Researcher: The binder, a nanobody, covers a largely helical surface of the Paenibacillus Ser/Thr protein kinase RdoA, rich in aromatic side chains and edged by loops.

The target sequence is: MIPSNFVFHEQEARAIDFGACGFGYYLFDLGWTLSYIHPAFRDQLLESYTQQFDLPHNYVQRLEGFFVAAQLETMNFWLGLPEANEWLPCHISKLARREFKRYVNKEEFLFSGTPYWE

The starting nanobody is: QVQLVESGGGSVQAGGSLRLSCAASGSTSNIQVWGWFRQAPGKEREGVAALVLDLGAIYYANSVKGRFTVSLDNAKNTVYLQMNSLKPEDTALYYCAALEAVPPGGHLYPREYYWGQGTQVTVSA

In silico complex, binder last:
């Protein structure tokens, strides 16, 4: 979960609370956000995030897993709305050829390779 | 369904300025990310700037930091790219992009990215 403009200050307080509760929830939320942020901007997003939170040593692998989970959840949501999901077959095909292919092959995809929206 | 139309491109000499506009129309209430991209001849498309509403954040490519500024007029559903101190290497076709996502209540469910057809920027030495 990543906040909107008016919720941003509230999410900063919630992010502090999450630091006390569990580290995995921050990586899940971050991985979800990265699933829709263009790769050209992911380094800058992560840099701004690390000003508030430390990342574990294998964070890229964990974030890629959460990216994949986020995309699968998003696909499941849109599969339930057939009148609004005409774009979804192309989206799935691109993921399968790009991020998911690299993930299955144990190759990094967050900062390299052709993203699904190209 | 969102349509994006870029404008404001043109020819300018190095050191000059241009302001690009990208107007969104259609079902625009769920746009959560705005982006500017560019593609020079013979090169891959690269990101220039992004405005991420959910984060309240703006990101810039290192090559344009300090020279380019993104802004949003929410009332007009229009994002701008102010380009100052232009260089010949800024010559490219500039594209606007927008990500539509289902409104918040938890995580966003992105629907798709929309792309404009681009506006040409040419910077002569």
């Amino acid at each position: 979960m990543i906040p909107s403009n008016f919720v941003f200050h509230e999410q900063e307080a919630r992010a502090i609370d999450f630091g006390a509760c569990g580290f995995g929830y921050y990586l899940f939320d971050l991985g979800w956000t990265l699933s829709y942020i263009h790769p050209a901007f992911r380094d800058q997003l992560l840099e701004s995030y690390t000003q508030q939170f430390d990342l574990p040593h294998n964070y890229v692998q964990r974030l890629e897993g959460f990216f994949v989970a986020a995309q699968l959840e998003t696909m499941n949501f849109w599969l339930g709305l057939p009148e609004a999901n005409e774009w979804l077959p192309c989206h799935i095909s691109k993921l399968a050829r790009r991020e998911f292919k690299r993930y299955v092959n144990k190759e990094e995809f967050l900062f390299s390779g052709t993203p699904y929206w190209e | 369904q969102v349509q994006l139309v870029e404008s404001g491109g043109g020819s300018v000499q190095a050191g000059g300025s241009l302001r690009l506009s990208c107007a969104a129309s259609g079902s625009t209430s769920n746009i959560q990310v705005w982006g500017w991209f560019r593609q020079a001849p013979g090169k891959e498309r690269e990101g220039v700037a992004a405005l991420v509403l959910d984060l309240g954040a703006i990101y810039y490519a290192n090559s344009v930091k300090g020279r380019f500024t993104v802004s949003l007029d929410n009332a007009k559903n229009t994002v701008y790219l102010q380009m100052n101190s232009l260089k010949p290497e800024d010559t490219a076709l500039y594209y606007c992009a927008a990500l539509e996502a289902v409104p918040p209540g938890g995580h966003l469910y992105p629907r798709e990215y929309y792309w404009g057809q681009g506006t040409q920027v040419t910077v002569s030495a």

Modeller: Every structure and outcome here is computed rather than measured, with each effect judged by comparing predicted interfaces. Numbering runs sequentially along each chain, not by an antibody scheme. All substitutions are in the binder, and each variant is compared with its parent, the best design so far.

Researcher: Take p.Pro104His, p.His107Arg and p.Leu108Tyr in CDR3. Pro104 has no lasting contact, His107 rests on target Phe28 and Trp32 and hydrogen-bonds to Asp29, and Leu108 touches target Tyr36 while its backbone bonds to Trp32.

Modeller: The combination is computed to be favorable and becomes the parent. His104 reaches target Phe77, which binder Val102 gives up, and binder Gln1 loses its bond to target Glu86. Tyr108 preserves the leucine's contacts, while Arg107 keeps the aromatic packing and forms a salt bridge with target Asp29. Charge pairing or the new ring contact may help, but their effects cannot be separated.

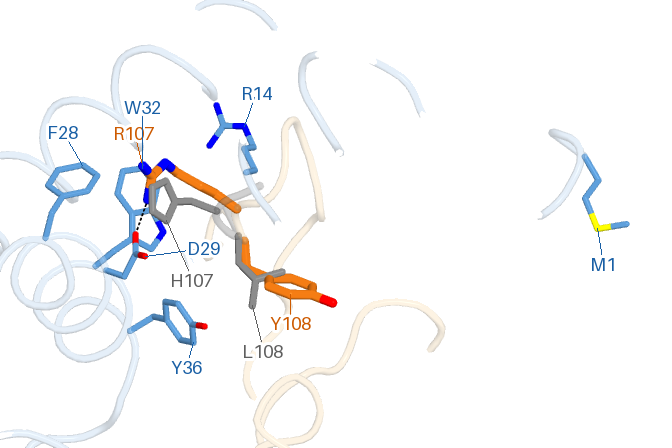
The p.His107Arg and p.Leu108Tyr sites, with old side chains gray, new ones orange, and target residues including Phe28, Asp29, Trp32 and Tyr36 blue. The close-ups each come from a single predicted structure, whose polar contacts are dashed; the text goes by what most predictions agree on, which may be fewer bonds.

Researcher: What about p.Arg111Tyr? This CDR3 arginine lies against target Trp78 and Trp87 and hydrogen-bonds to the backbone of Ala84.

Modeller: It is computed to be neutral, so the parent stays. Tyr111 contacts both tryptophans but lacks the hydrogen bond. A broad, flat ring can apparently stand in for arginine against these aromatics.

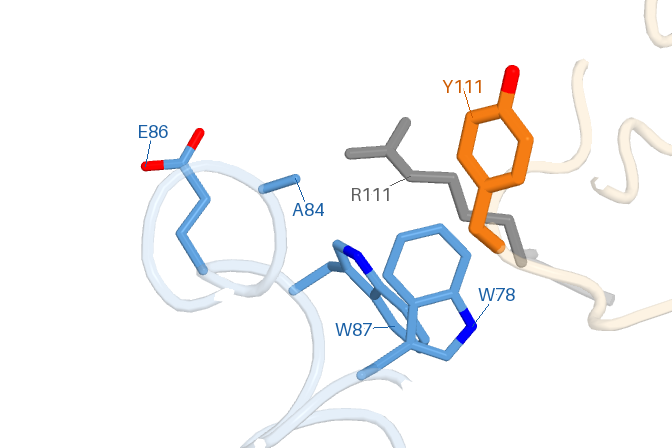
The p.Arg111Tyr site beside target Trp78, Ala84, Glu86 and Trp87.

Researcher: And p.Tyr59Gln with p.Arg111Ile? Tyr59 in CDR2 covers target Phe41, Gln44 and Leu45, and Arg111 has the contacts just described.

Modeller: That pair is computed to be unfavorable and is dropped. Gln59 touches target Gln44 and bonds to the Leu45 backbone, but leaves Phe41. Ile111 retains the tryptophans without the bond to target Ala84. Lost aromatic packing at binder position 59 is a plausible cause, though the isoleucine may contribute.

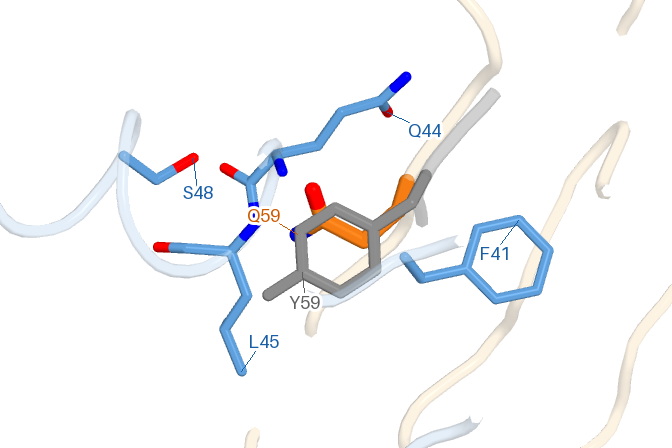
The p.Tyr59Gln site with target Phe41, Gln44, Leu45 and Ser48.

Researcher: How do p.Asp54Asn and p.Leu99Lys fare? Both old residues meet target Tyr36, Asp54 through a hydrogen bond from CDR2 and Leu99 through packing from CDR3.

Modeller: Together they are computed to be favorable, and both carry forward. Asn54 keeps its bond. Lys99 still touches target Tyr36, adding packing against Trp117 and a hydrogen bond to Tyr116. Binder Tyr113 gains bonds to target Lys94 and the Tyr116 backbone, although binder Tyr109 leaves target Thr74 and binder Glu112 approaches the similarly charged target Glu86. Lysine may fit because its hydrocarbon stem can lie along rings while its tip donates a hydrogen bond, but its share of the gain is unknown.

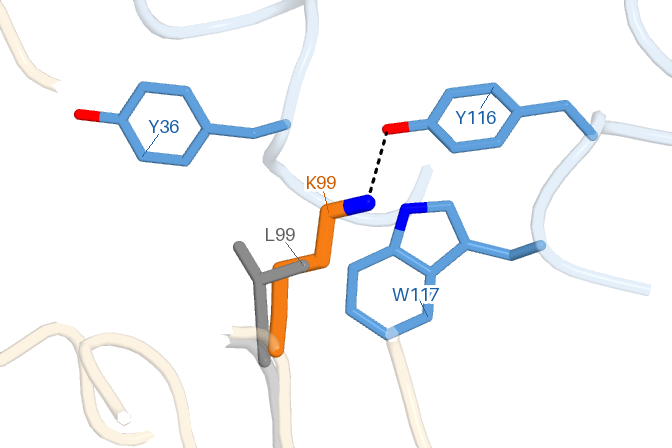
The p.Leu99Lys site among target Tyr36, Tyr116 and Trp117.

Researcher: Consider p.Val33Ile, p.Arg111Pro and p.Glu112Pro. Val33 in CDR1 touches target Tyr36, Arg111 engages target Trp78, Trp87 and Ala84, and Glu112 sits on target Trp87 near Glu86.

Modeller: This variant is computed to be strongly unfavorable and is discarded. It has no reliable predicted placement, so contacts cannot explain the result. Consecutive prolines restrict the backbone and remove its amide hydrogens, which might distort CDR3, but an effect of Ile33 cannot be excluded.

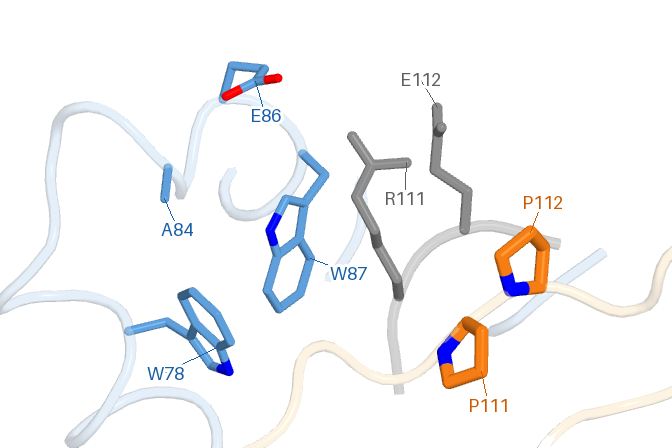
The p.Arg111Pro and p.Glu112Pro sites with target Trp78, Ala84, Glu86 and Trp87.

Researcher: What of p.Pro110Tyr with p.Glu112Arg? In CDR3, Pro110 nestles against target Tyr36 and Thr74, its backbone bonded to Trp78. Glu112 again touches target Trp87 beside Glu86.

Modeller: The change is computed to be unfavorable, leaving the parent in place. Arg112 keeps target Trp87 and forms a salt bridge with Glu86, and binder Tyr109 gains a bond to target Glu73. Tyr110 retains the backbone bond but loses the proline's packing. That compact ring's fit or rigidity may matter more than the improved charge pairing.

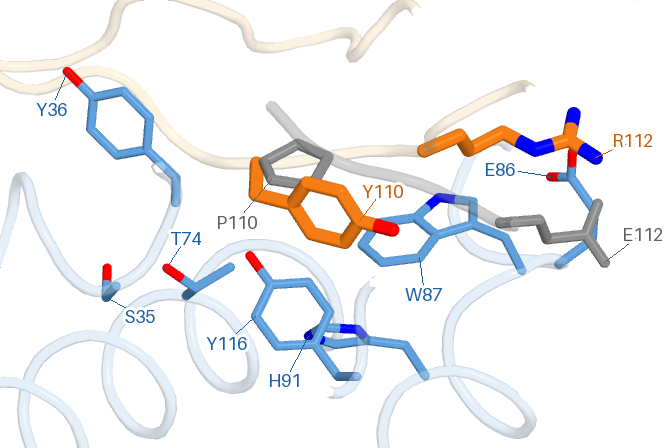
The p.Pro110Tyr and p.Glu112Arg sites with target residues including Tyr36, Thr74, Glu86 and Trp87.

Researcher: And p.Ala101Leu alone? This CDR3 alanine makes no consistent contact with the target.

Modeller: Leucine there is computed to be favorable and joins the parent. It reaches target Tyr36, probably covering ring surface that a methyl group cannot. Elsewhere, binder Tyr109 bonds to target Glu73, binder Glu112 no longer crowds target Glu86, and binder Tyr113 loses a bond to the backbone of target Trp117. Some benefit may therefore come from the loop resettling.

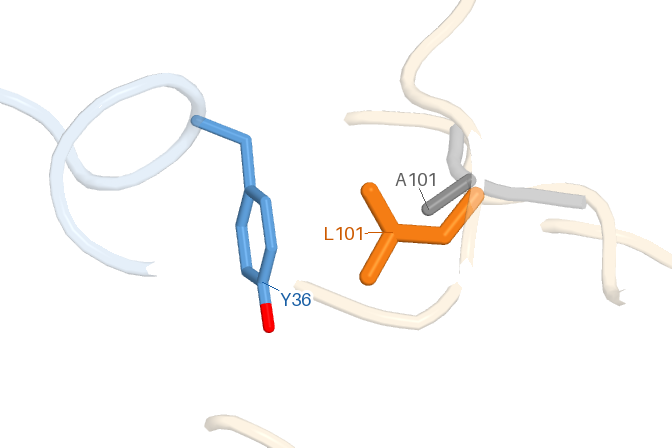
The p.Ala101Leu site next to target Tyr36.

Researcher: How about p.Leu55Phe with p.Tyr113Leu? Leu55 in CDR2 only grazes target Pro3, Ser4, Thr33, Tyr36 and Leu45. Tyr113 in CDR3 lies against target Tyr116 and Trp117, bonding to Lys94 and the Tyr116 backbone.

Modeller: The net effect is computed to be neutral, and neither is kept. Phe55 settles against target Thr33, Tyr36 and Leu45, while Leu113 retains only target Trp117, which binder Trp115 also contacts. Binder Lys99 trades its bond to target Tyr116 for packing. Gains and losses could cancel, or both could be small.

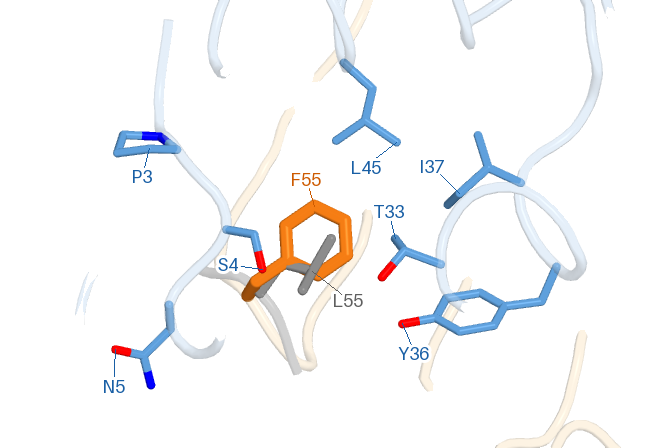
The p.Leu55Phe site with target residues including Pro3, Ser4, Thr33, Tyr36 and Leu45.

Researcher: What happens with p.Tyr108Arg and p.Arg111Asn? Tyr108 bonds through its backbone to target Trp32, and Arg111 still meets target Trp78, Trp87 and Ala84.

Modeller: They are computed to be unfavorable, so the parent stands. Arg108 preserves the backbone bond. Asn111 touches both tryptophans and bonds to target Trp87 instead of Ala84. A short amide may cover those rings less well than arginine or tyrosine, although the new charge at binder position 108 could also be responsible.

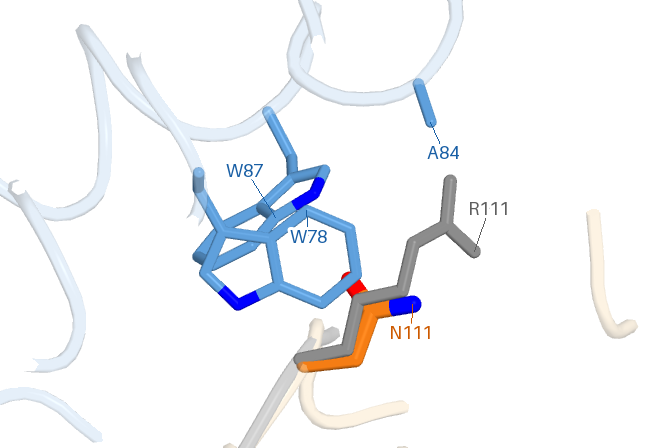
The p.Arg111Asn site beside target Trp78, Ala84 and Trp87.

Researcher: What does p.Leu55Phe do by itself, replacing that leucine's glancing contacts?

Modeller: Alone, it is computed to be neutral and is not adopted. The ring rests on target Thr33 and Tyr36 without evident benefit. This suggests that the earlier p.Tyr113Leu also costs little.

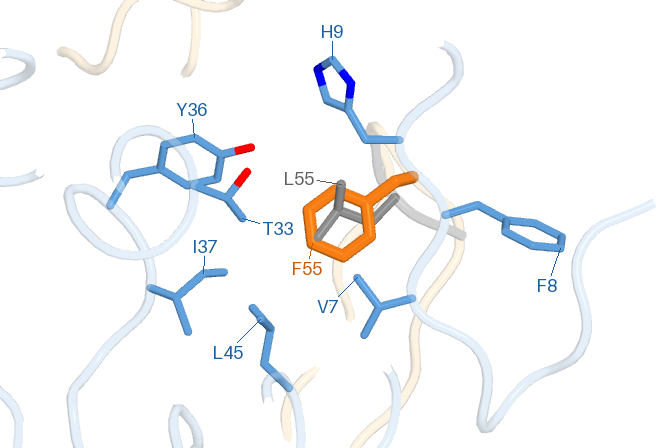
The p.Leu55Phe site with target residues including Thr33, Tyr36, Ile37 and Leu45.

Researcher: And p.Arg107Val? The arginine lies across target Phe28 and Trp32 and makes the salt bridge to Asp29.

Modeller: That swap is computed to be neutral too, and arginine stays. Val107 keeps target Trp32 and picks up Met1 and Ile2, losing Phe28 and Asp29. The salt bridge thus seems dispensable, perhaps because new hydrophobic contact compensates.

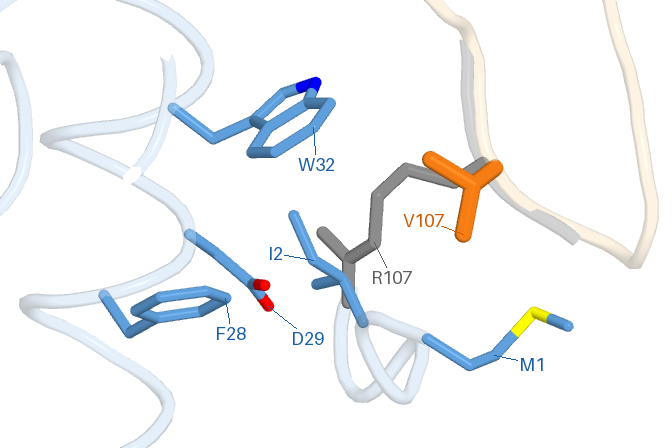
The p.Arg107Val site among target Met1, Ile2, Phe28, Asp29 and Trp32.

Researcher: Take p.Val102Thr with p.Tyr113Gln. Val102 in CDR3 touches target Trp78, and Tyr113 engages target Lys94, Tyr116 and Trp117.

Modeller: The parent remains, as this pair is computed to be neutral. Thr102, shaped much like valine, keeps its contact. Gln113 preserves the packing and backbone bond but loses target Lys94. Binder Lys99 again exchanges its bond to target Tyr116 for packing, and binder Trp115 meets target Glu118. Retained packing probably explains the tolerance.

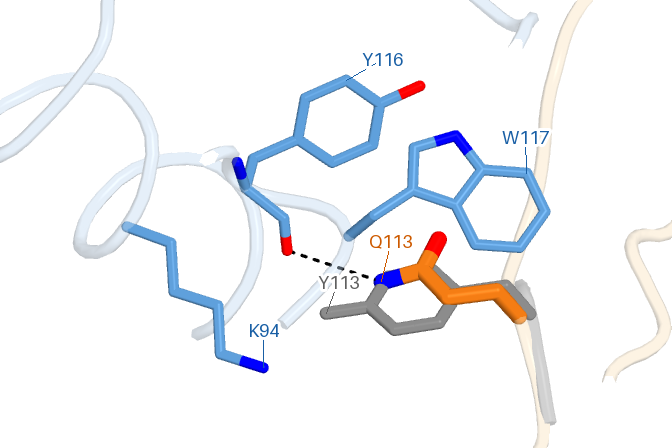
The p.Tyr113Gln site with target Lys94, Tyr116 and Trp117.

Researcher: What about p.Asn54Met, p.Leu55Trp and p.Arg111Ile? Asn54 bonds to target Tyr36, Leu55 skims the neighboring surface, and Arg111 holds the target's tryptophan pair and Ala84.

Modeller: The trio is computed to be strongly unfavorable and is set aside. Met54 touches target Tyr36 without a hydrogen bond, Trp55 meets target Thr33, and Ile111 keeps only the tryptophans. Binder Val33 and Val52 lose target Tyr36 and Ile37, respectively. Binder Tyr108 gains target Tyr36, while binder Tyr109 exchanges its bond to target Glu73 for contact with Thr74 and Trp78. Extra bulk and lost bonds may shift the interface, but no single substitution can be blamed.

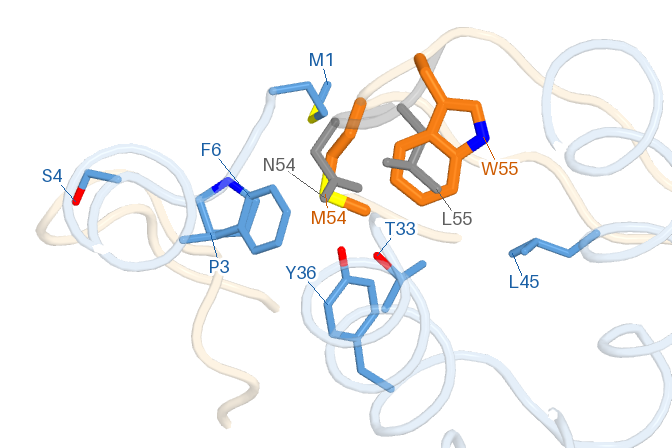
The p.Leu55Trp and p.Asn54Met sites with target residues including Thr33, Tyr36 and Leu45.

Researcher: And p.Leu55Met, at that same lightly touching leucine?

Modeller: Methionine is computed to be neutral and is not retained. It lies against target Thr33 and Leu45. As with phenylalanine, closer contact here seems to add little.

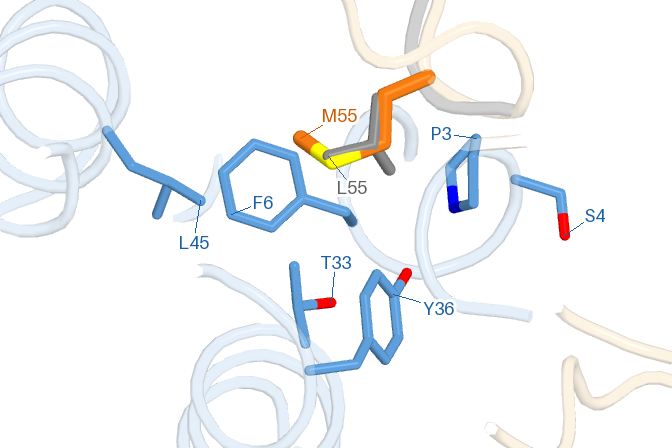
The p.Leu55Met site with target residues including Pro3, Thr33, Tyr36 and Leu45.

Researcher: How does p.Gly105Ile fare? This CDR3 glycine has no persistent partner on the target.

Modeller: It is computed to be neutral, so glycine stays. Ile105 finds no partner either, although binder Pro110 gains contact with target Trp32. The side chain probably sits too far away to matter.

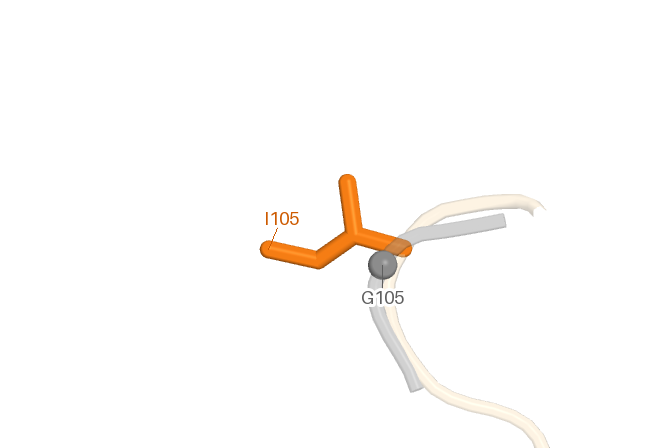
The p.Gly105Ile site, with no target residue near enough to be drawn.

Researcher: Which design is best overall?

Modeller: The one carrying p.Asp54Asn, p.Leu99Lys, p.Ala101Leu, p.Pro104His, p.His107Arg and p.Leu108Tyr. It is computed to be far more favorable than the start, with a confidently predicted interface.

Its sequence is: QVQLVESGGGSVQAGGSLRLSCAASGSTSNIQVWGWFRQAPGKEREGVAALVLNLGAIYYANSVKGRFTVSLDNAKNTVYLQMNSLKPEDTALYYCAAKELVPHGGRYYPREYYWGQGTQVTVSA

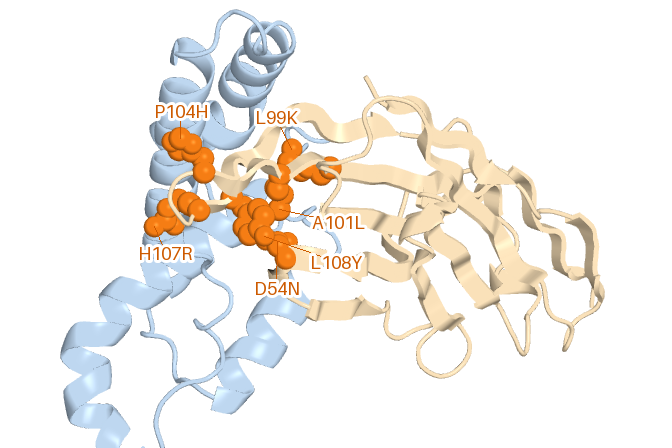
The whole final complex, with the target pale blue, the binder pale orange, and side chains that differ from the start as orange spheres.

Researcher: What does this target want from a binder?

Modeller: The predictions favor covering its aromatic side chains. Target Tyr36 is central, surrounded by binder Val33, Lys99, Leu101 and Pro110 and hydrogen-bonded by binder Asn54. Hydrophobic reach at binder position 101 is the only gain isolated to one substitution. A long chain with a polar tip at 99 and a ring at 104 belong to favorable combinations. The predictions also favor keeping binder Tyr59 on target Phe41, a compact proline at 110, and a large side chain with a flat group, arginine or tyrosine, at 111 against target Trp78 and Trp87.

Binder positions 55, 102, 105, 107 and 113 tolerate some variation without predicted gain. The things to avoid are inferred only from combinations: consecutive prolines at 111 and 112, smaller residues at 111, glutamine at 59, arginine at 108, tyrosine at 110, and bulky hydrophobic residues at both 54 and 55. Overall, the predictions favor preserving close packing over adding a salt bridge at its expense.